A tyrosine on a loop, just past a run of acidic residues, marks this site on phage tail assembly chaperone G from Bacillaceae. Neighbouring helices supply most of the remaining surface, and the binder is an antibody Fv.

Target sequence, possibly one domain of the protein: MQLTLKKLVGDDLQEVVYQPPFVSARHHRKLLEFESEIDYSDMGLEETDKLVNFVCDVYGNQFNVDDFYDGIASHELVNTITSVFYFVRTGQAPTVNKEGNDQGKS

Starting design: VH: QVQLVQSGAEVKKPGESVKVSCKASGYTLTLIIIHWVRQAPGQGLEWMGWIQLLLGIIQYNEKFKGRVTITADKSTSTAYMELSSLRSEDTAVYYCARSHKLSLYWGQGTTVTVSS VL: DIQMTQSPSSLSASVGDRVTITCKASQNIDKYVAWYQQKPGKAPKLLISSANKLQSGVPSRFSGSGSGTDFTLTISSLQPEDFATYFCQQFYSYSLTFGQGTKVEIK

Predicted starting complex, target first:
Amino acid sequence: MQLTLKKLVGDDLQEVVYQPPFVSARHHRKLLEFESEIDYSDMGLEETDKLVNFVCDVYGNQFNVDDFYDGIASHELVNTITSVFYFVRTGQAPTVNKEGNDQGKS
Amino acid sequence: QVQLVQSGAEVKKPGESVKVSCKASGYTLTLIIIHWVRQAPGQGLEWMGWIQLLLGIIQYNEKFKGRVTITADKSTSTAYMELSSLRSEDTAVYYCARSHKLSLYWGQGTTVTVSS
Amino acid sequence: DIQMTQSPSSLSASVGDRVTITCKASQNIDKYVAWYQQKPGKAPKLLISSANKLQSGVPSRFSGSGSGTDFTLTISSLQPEDFATYFCQQFYSYSLTFGQGTKVEIK
Repeated sequence: MQLTLKKLVGDDLQEVVYQPPFVSARHHRKLLEFESEIDYSDMGLEETDKLVNFVCDVYGNQFNVDDFYDGIASHELVNTITSVFYFVRTGQAPTVNKEGNDQGKS
Repeated sequence: QVQLVQSGAEVKKPGESVKVSCKASGYTLTLIIIHWVRQAPGQGLEWMGWIQLLLGIIQYNEKFKGRVTITADKSTSTAYMELSSLRSEDTAVYYCARSHKLSLYWGQGTTVTVSS
Repeated sequence: DIQMTQSPSSLSASVGDRVTITCKASQNIDKYVAWYQQKPGKAPKLLISSANKLQSGVPSRFSGSGSGTDFTLTISSLQPEDFATYFCQQFYSYSLTFGQGTKVEIK
């Protein structure tokens, strides 16, 4: 499960690629706790920060919350969190079936 | 808060396909997961798979893999379940249900009748 | 897959009776069980989440208990409108499984 963050190195904006070192049963348990408690249809800043902290933990804290928020495109935030959750649940990177593919619709 | 409205009843012949829609309406739907569950007459509930509406991330029950296709259209907040090569045993009520705090909130159901 | 075994498969009871329905998981699922009521011709309705959390709008005569592998739904004083089939469902795994259902008949 590859995660790419943009990071300033000197004056250059570079891409740094991360892999989760080891997804544990503790990660799975923590995810169940979030899913039992958080209303994902009505999330504020505190809830989002909890989910981002969890993403950092899954990646062995190779980056912190600030690195994540500064390095992820704003439109990729929810997608990235969702993909990490899927990876923790299944051990696999997500596969996407899209509605609206011309070959699949016509 | 989030409501699920399914498409109307279908009558099909063996060998045909059916596509059931499930429109999610309400407030923010970004992380909503839609499950598909069916119930044959007088039978229990059988999970078919789920899709995450925003990204279309999916998981199928292996029993149905190869005959079922679950998709989503995020512009309309609608999930779809298509079941192909229908048999009389596929006669059932097909439900969509959203997950919320590790439980399910159900749509009204769609009756699919497969008869010659 | 996590198997959910419900007991009994059916029961008959009188108005005012205490009704107990049990559900057993094939492995430890912590508290991650939900209970649903289904009336004839209707979609299932959520009663209890996370083993013991009563849903808003559900009468207080319904309660849930248990953890690990053994779970119970209790109706403290059965009412005529409680005629229905009741299902447990595990959410520990995202490959969902349901108990086979318990049909409650009112005399």

The prefixes H: and L: mark the binder's heavy and light chains, and unprefixed residues belong to the target. Numbering runs sequentially along each chain, without an antibody numbering scheme. Every structure here, and every verdict on whether binding rises, falls or holds, is computed rather than measured. Each step modifies the baseline, the best design so far.

Step 1 puts valine in place of H:Ile51, which has no stable contact with the target. The prediction is no change in affinity, and the baseline stays. Valine makes no stable contact either, so the missing methyl group probably matters little.

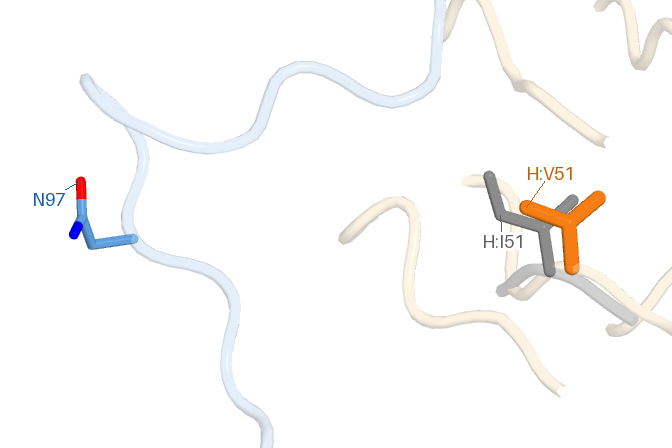
Valine in place of H:Ile51 near Asn97, with the old side chain gray, the new one orange and the target blue. The close-ups each come from a single predicted structure, whose polar contacts are dashed; the description keeps to bonds found in a majority of the models.

Step 2 puts asparagine in place of H:Leu54, which rests on Val78, and phenylalanine in place of L:Tyr32, which rests on Leu32. Together they improve predicted binding and become the baseline. The binder shifts, with asparagine only grazing Val78 and Asn79 and phenylalanine still on Leu32. These contacts do not explain the gain, and neither substitution can be credited alone.

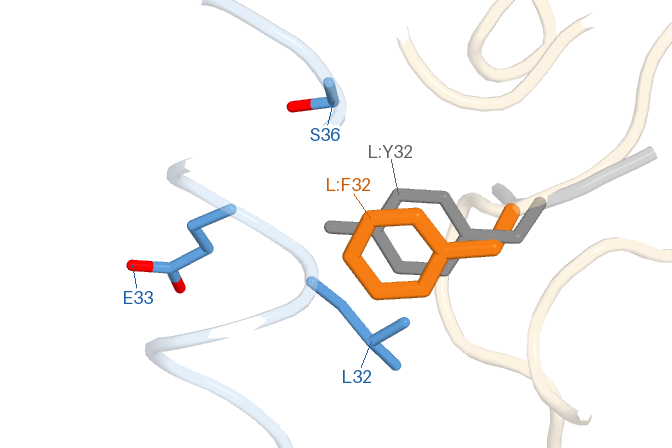
Phenylalanine in place of L:Tyr32, with Leu32, Glu33 and Ser36.

Step 3 tries valine in place of H:Thr30, which brushes Tyr40, Ser41 and Val78, and methionine in place of H:Ile57, which lies against Tyr86 and Pro94. According to the prediction, the binder is no better or worse at holding the target, so neither is kept. Valine packs against Val78 and methionine adds Thr82, apparently to no net benefit.

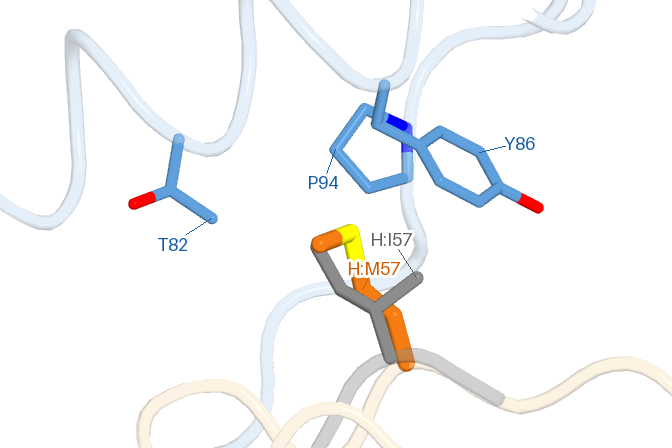
Methionine in place of H:Ile57, with Thr82, Tyr86 and Pro94.

Step 4 pairs alanine in place of the lightly engaged H:Thr30 with tyrosine in place of H:Leu102, which sits against Leu32, Glu35 and Ser36. The variant loses heavily to the baseline on predicted affinity. It has no reliable modelled position on the target. A ring may be too bulky where leucine meets this helix, though alanine could share the blame.

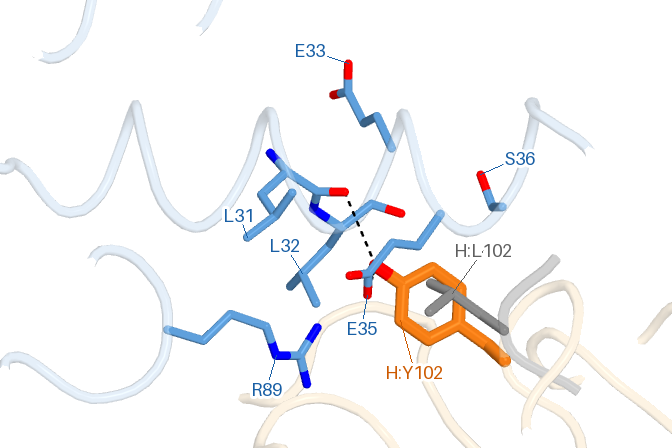
Tyrosine in place of H:Leu102, with Leu32, Glu35, Ser36 and their neighbours.

Step 5 puts proline in place of H:Lys101, which runs along Ser36, Glu37, Ile38 and Asp39, and aspartate in place of L:Tyr92, which covers His28 and Leu32. The result is a large loss in predicted affinity, and the model cannot place the binder with confidence. Either could be responsible: proline removes a positive charge beside acidic residues, while aspartate puts a charge against a leucine.

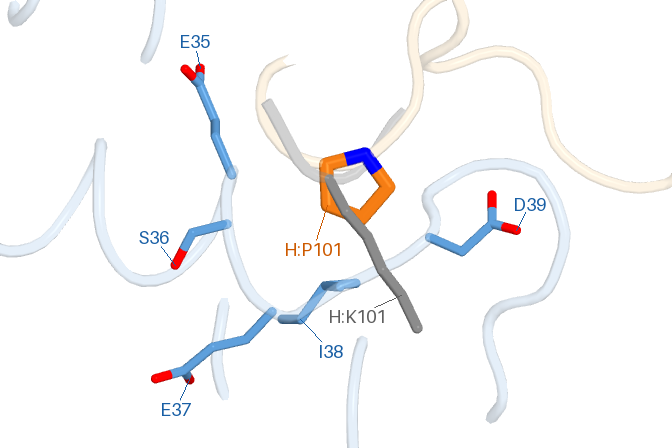
Proline in place of H:Lys101, with the stretch from Glu35 to Asp39.

Step 6 brings phenylalanine in place of H:Leu55, which touches Asn79 and Thr82, and glycine in place of H:Leu102, the partner of Leu32, Glu35 and Ser36. The pair severely impairs predicted binding. No dependable complex emerges. Glycine gives up all of leucine's side-chain packing, a plausible cause, but the phenylalanine is not tested separately.

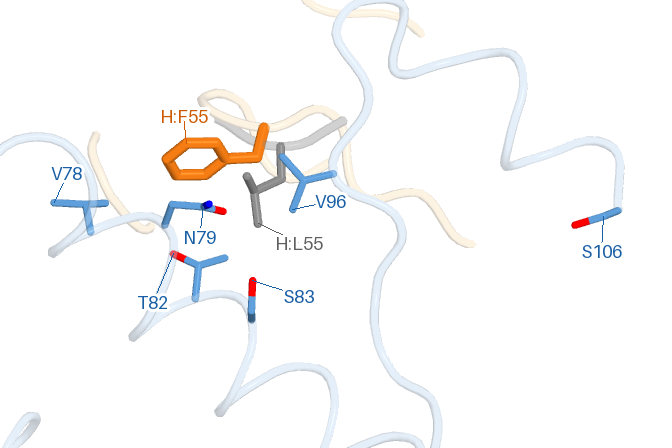
Phenylalanine in place of H:Leu55, with Val78, Asn79, Thr82 and Ser83.

Step 7 combines aspartate in place of H:Lys101, beside Glu37 and Asp39, with phenylalanine in place of L:Tyr92, over His28 and Leu32. The binder is predicted to be far worse at holding the target. Its placement is again uncertain. Reversing a charge beside two acids seems likelier to hurt than removing a hydroxyl.

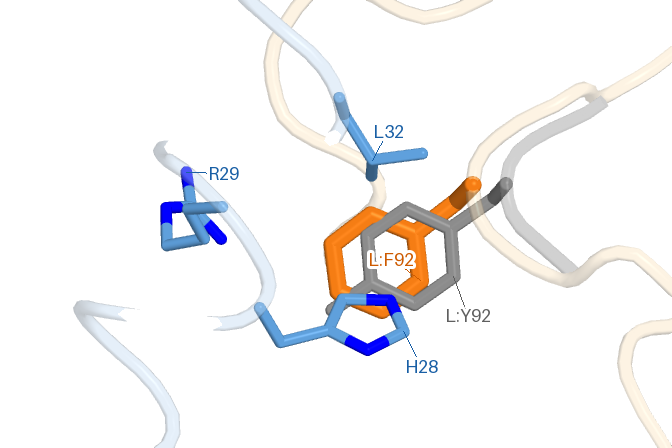
Phenylalanine in place of L:Tyr92, with His28, Arg29 and Leu32.

Step 8 makes one substitution, tryptophan in place of H:Lys101, along Ser36 to Asp39. The variant falls far behind the baseline on predicted affinity and finds no convincing orientation. This time the loss belongs to one position. A slender, flexible, positive side chain probably suits this acidic stretch better than a broad neutral ring.

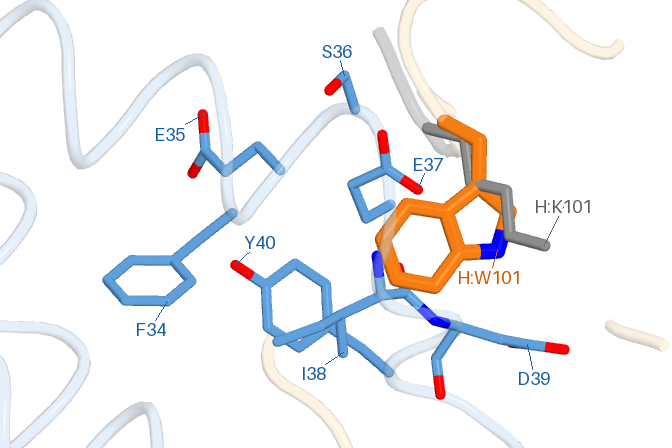
Tryptophan in place of H:Lys101, overlaid on the earlier design's pose, with Phe34 through Tyr40.

Step 9 puts lysine in place of H:Gly56, which just reaches Asn101 and Asp102, and phenylalanine in place of H:Ile57, against Tyr86 and Pro94. Predicted affinity is essentially unchanged, and the baseline stands. Lysine finds no lasting partner, while phenylalanine adds Thr82 and Ser83. As the binder shifts, H:Leu29 gains Ser41, but H:Leu31 loses Val78 and H:Lys101 loses Glu37, so gains and losses may cancel.

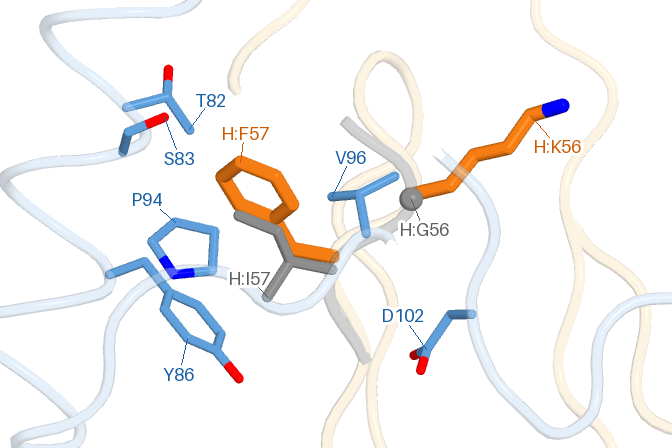
Phenylalanine in place of H:Ile57 and lysine in place of H:Gly56, with Thr82, Ser83, Tyr86, Pro94 and Asp102.

Step 10 tries phenylalanine in place of H:Leu31, which contacts Tyr40, Val78 and Thr82, with glycine in place of H:Leu102, on the helix bearing Leu32. This greatly weakens predicted binding and leaves no trustworthy structure. Glycine is common to this step and step 6, which casts suspicion on it without isolating it.

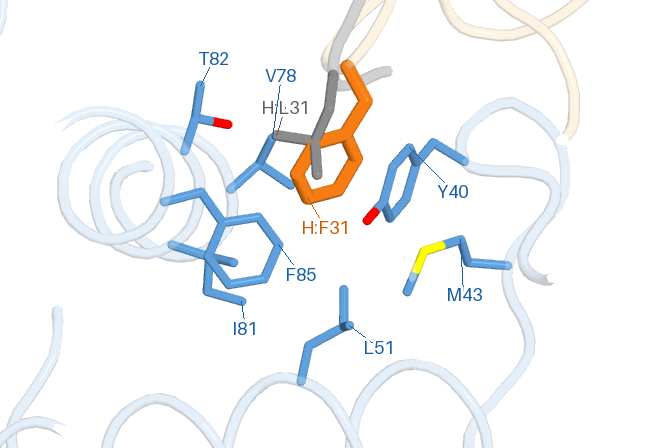
Phenylalanine in place of H:Leu31, with Tyr40, Met43, Leu51, Val78 and Thr82.

Step 11 puts alanine in place of H:Ile57, the neighbour of Tyr86 and Pro94. The prediction makes the binder better at holding the target, and this becomes the baseline. Alanine keeps Tyr86, and the binder resettles: H:Trp50 packs against Arg89, H:Gln52 hydrogen-bonds to Arg89, and H:Asn54 hydrogen-bonds to Thr82. A small side chain may let its neighbours approach the helix, an advantage the methionine and phenylalanine variants did not show.

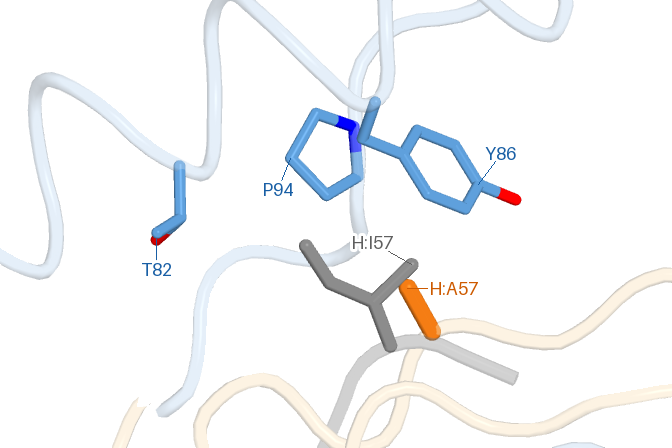
Alanine in place of H:Ile57, with Thr82, Tyr86 and Pro94.

Step 12 puts phenylalanine in place of H:Leu31, against Tyr40, Val78 and Thr82, and isoleucine in place of L:Leu96, which has no regular target contact. The variant wins on predicted affinity, and both are carried forward. The ring keeps leucine's partners and reaches Met43 and Leu51, while H:Asn54 now also packs against Thr82. Isoleucine still makes no steady contact. Fuller occupation of a hydrophobic pocket is the likely reason, although an indirect effect of isoleucine cannot be excluded.

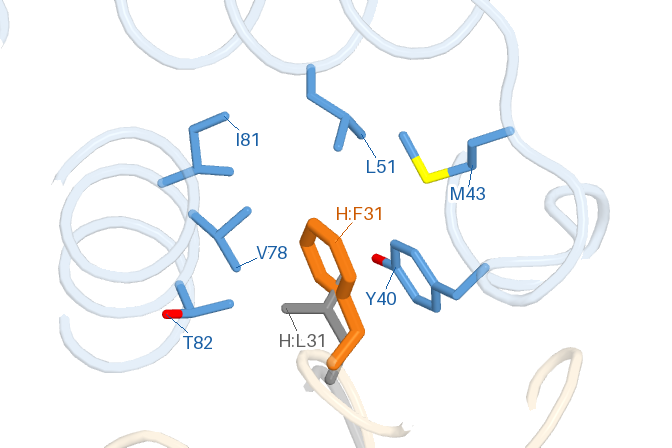
Phenylalanine in place of H:Leu31, with Tyr40, Met43, Leu51, Val78, Ile81 and Thr82.

Step 13 uses glycine in place of L:Phe91, which skims Leu32, and phenylalanine in place of L:Tyr94, which hydrogen-bonds to Glu35 and leans on Arg89. The prediction is a loss in affinity. Glycine still skims Leu32, and the new phenylalanine touches His28, Leu31, Leu32 and Arg89 but cannot bond to Glu35. H:Lys101 also loses Ile38. The missing hydroxyl may be the cost, or removing the L:Phe91 ring may loosen the loops.

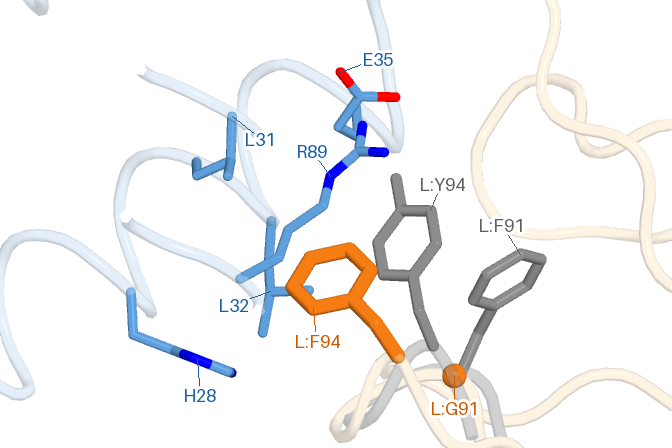
Phenylalanine in place of L:Tyr94 and glycine in place of L:Phe91, with His28, Leu31, Leu32, Glu35 and Arg89.

Step 14 puts tyrosine in place of H:Phe31, in the pocket lined by Tyr40, Met43, Leu51, Val78 and Thr82, and leucine in place of L:Phe32, on Leu32 and Glu33. These impair predicted binding and are dropped. Tyrosine hydrogen-bonds to Glu35 and Arg89 but leaves Met43, Leu51 and Val78, and leucine loses Glu33. In the shifted complex H:Gln52 bonds to Thr82, while H:Asn54 and H:Leu55 lose their packing there and H:Lys101 loses Glu37. The new hydrogen bonds seem not to repay the lost packing.

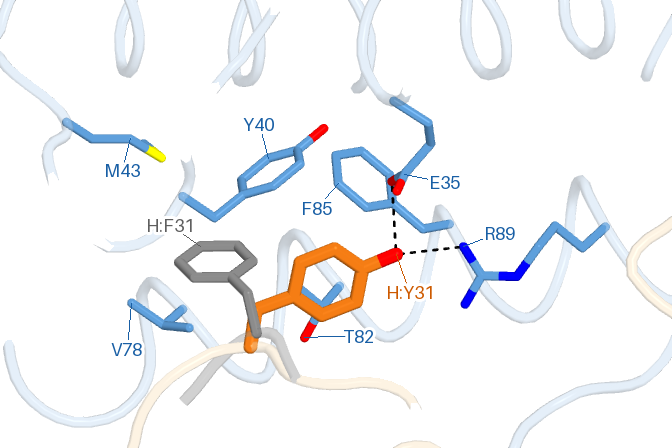
Tyrosine in place of H:Phe31, with Glu35, Tyr40, Met43, Val78, Thr82, Phe85 and Arg89.

Step 15 tests phenylalanine in place of L:Tyr92, which covers His28 and Leu32 and makes a backbone hydrogen bond with His28. The binder is predicted to hold the target about as well as before, and tyrosine stays. All these contacts survive, so the hydroxyl looks dispensable. That points to aspartate as the trouble in step 7.

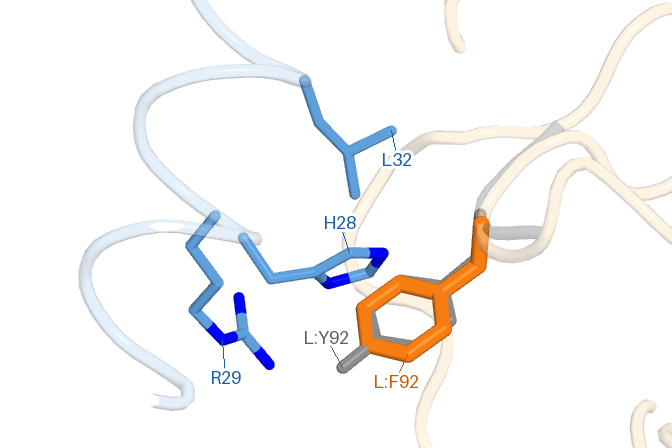
Phenylalanine in place of L:Tyr92, with His28, Arg29 and Leu32.

Step 16 puts tyrosine in place of H:Lys101, along Ser36 to Asp39, and histidine in place of L:Tyr92, on His28 and Leu32. The variant loses to the baseline by a wide margin on predicted affinity. Tyrosine gives up Ser36, and histidine keeps the backbone bond but no longer packs against His28. The binder moves, bringing L:Tyr94 against Leu32 and Glu35 and costing H:Asn54 its packing on Thr82. Every variant lacking H:Lys101 fares badly, which suggests its charge matters, though histidine may contribute here.

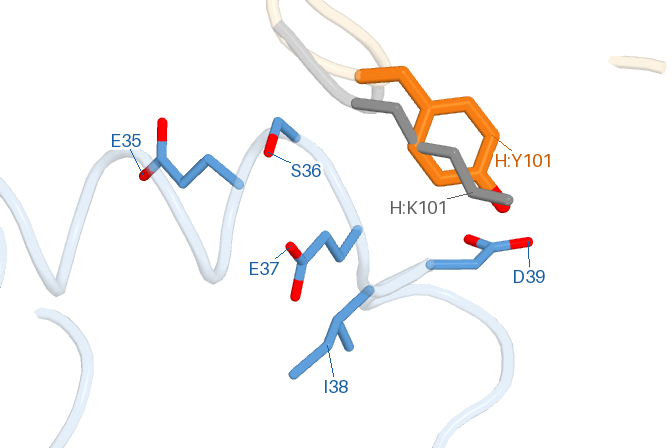
Tyrosine in place of H:Lys101, with Glu35 through Asp39.

The best design is the one from step 12, carrying H:Phe31, H:Asn54, H:Ala57, L:Phe32 and L:Ile96. It is predicted to bind far better than the starting design, with a confidently modelled interface.

Final design: VH: QVQLVQSGAEVKKPGESVKVSCKASGYTLTFIIIHWVRQAPGQGLEWMGWIQLNLGAIQYNEKFKGRVTITADKSTSTAYMELSSLRSEDTAVYYCARSHKLSLYWGQGTTVTVSS VL: DIQMTQSPSSLSASVGDRVTITCKASQNIDKFVAWYQQKPGKAPKLLISSANKLQSGVPSRFSGSGSGTDFTLTISSLQPEDFATYFCQQFYSYSITFGQGTKVEIK

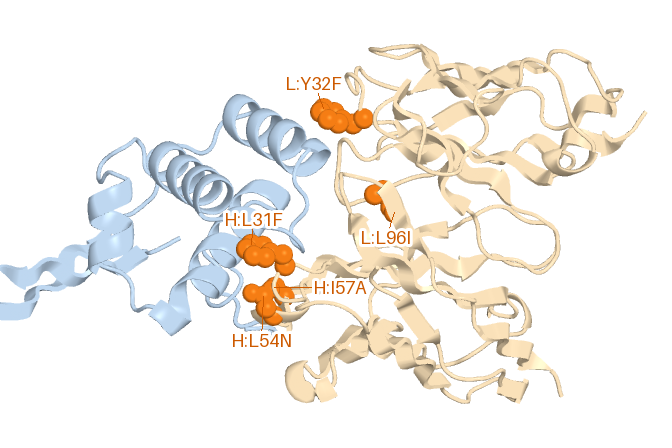
The final complex, with the target pale blue, the binder pale orange and side chains that differ from the start as orange spheres.

Against this target, the predictions favor a nonpolar ring, H:Phe31, in the pocket between Tyr40, Met43, Leu51 and Val78. They favor lysine at H:101 along the acidic stretch, and leucine at H:102 against Leu32, Glu35 and Ser36, although that leucine is never replaced on its own. Beside Tyr86 they prefer a small residue at H:57, with H:Trp50 packing nearby and the polar H:Gln52 and H:Asn54 bonding to Arg89 and Thr82.

On the light chain, they favor rings at L:32 and L:92 over Leu32, and a tyrosine at L:94 that can bond to Glu35. The final model also shows salt bridges from L:Asp30 to Arg29, L:Lys31 to Glu33 and L:Lys53 to Glu37, with L:Asp30 close to the like-charged Glu33, but no step tests these. The changes to avoid are rings, proline or an acid at H:101, glycine or tyrosine at H:102, and polar groups that trade hydrophobic packing for hydrogen bonds at H:31.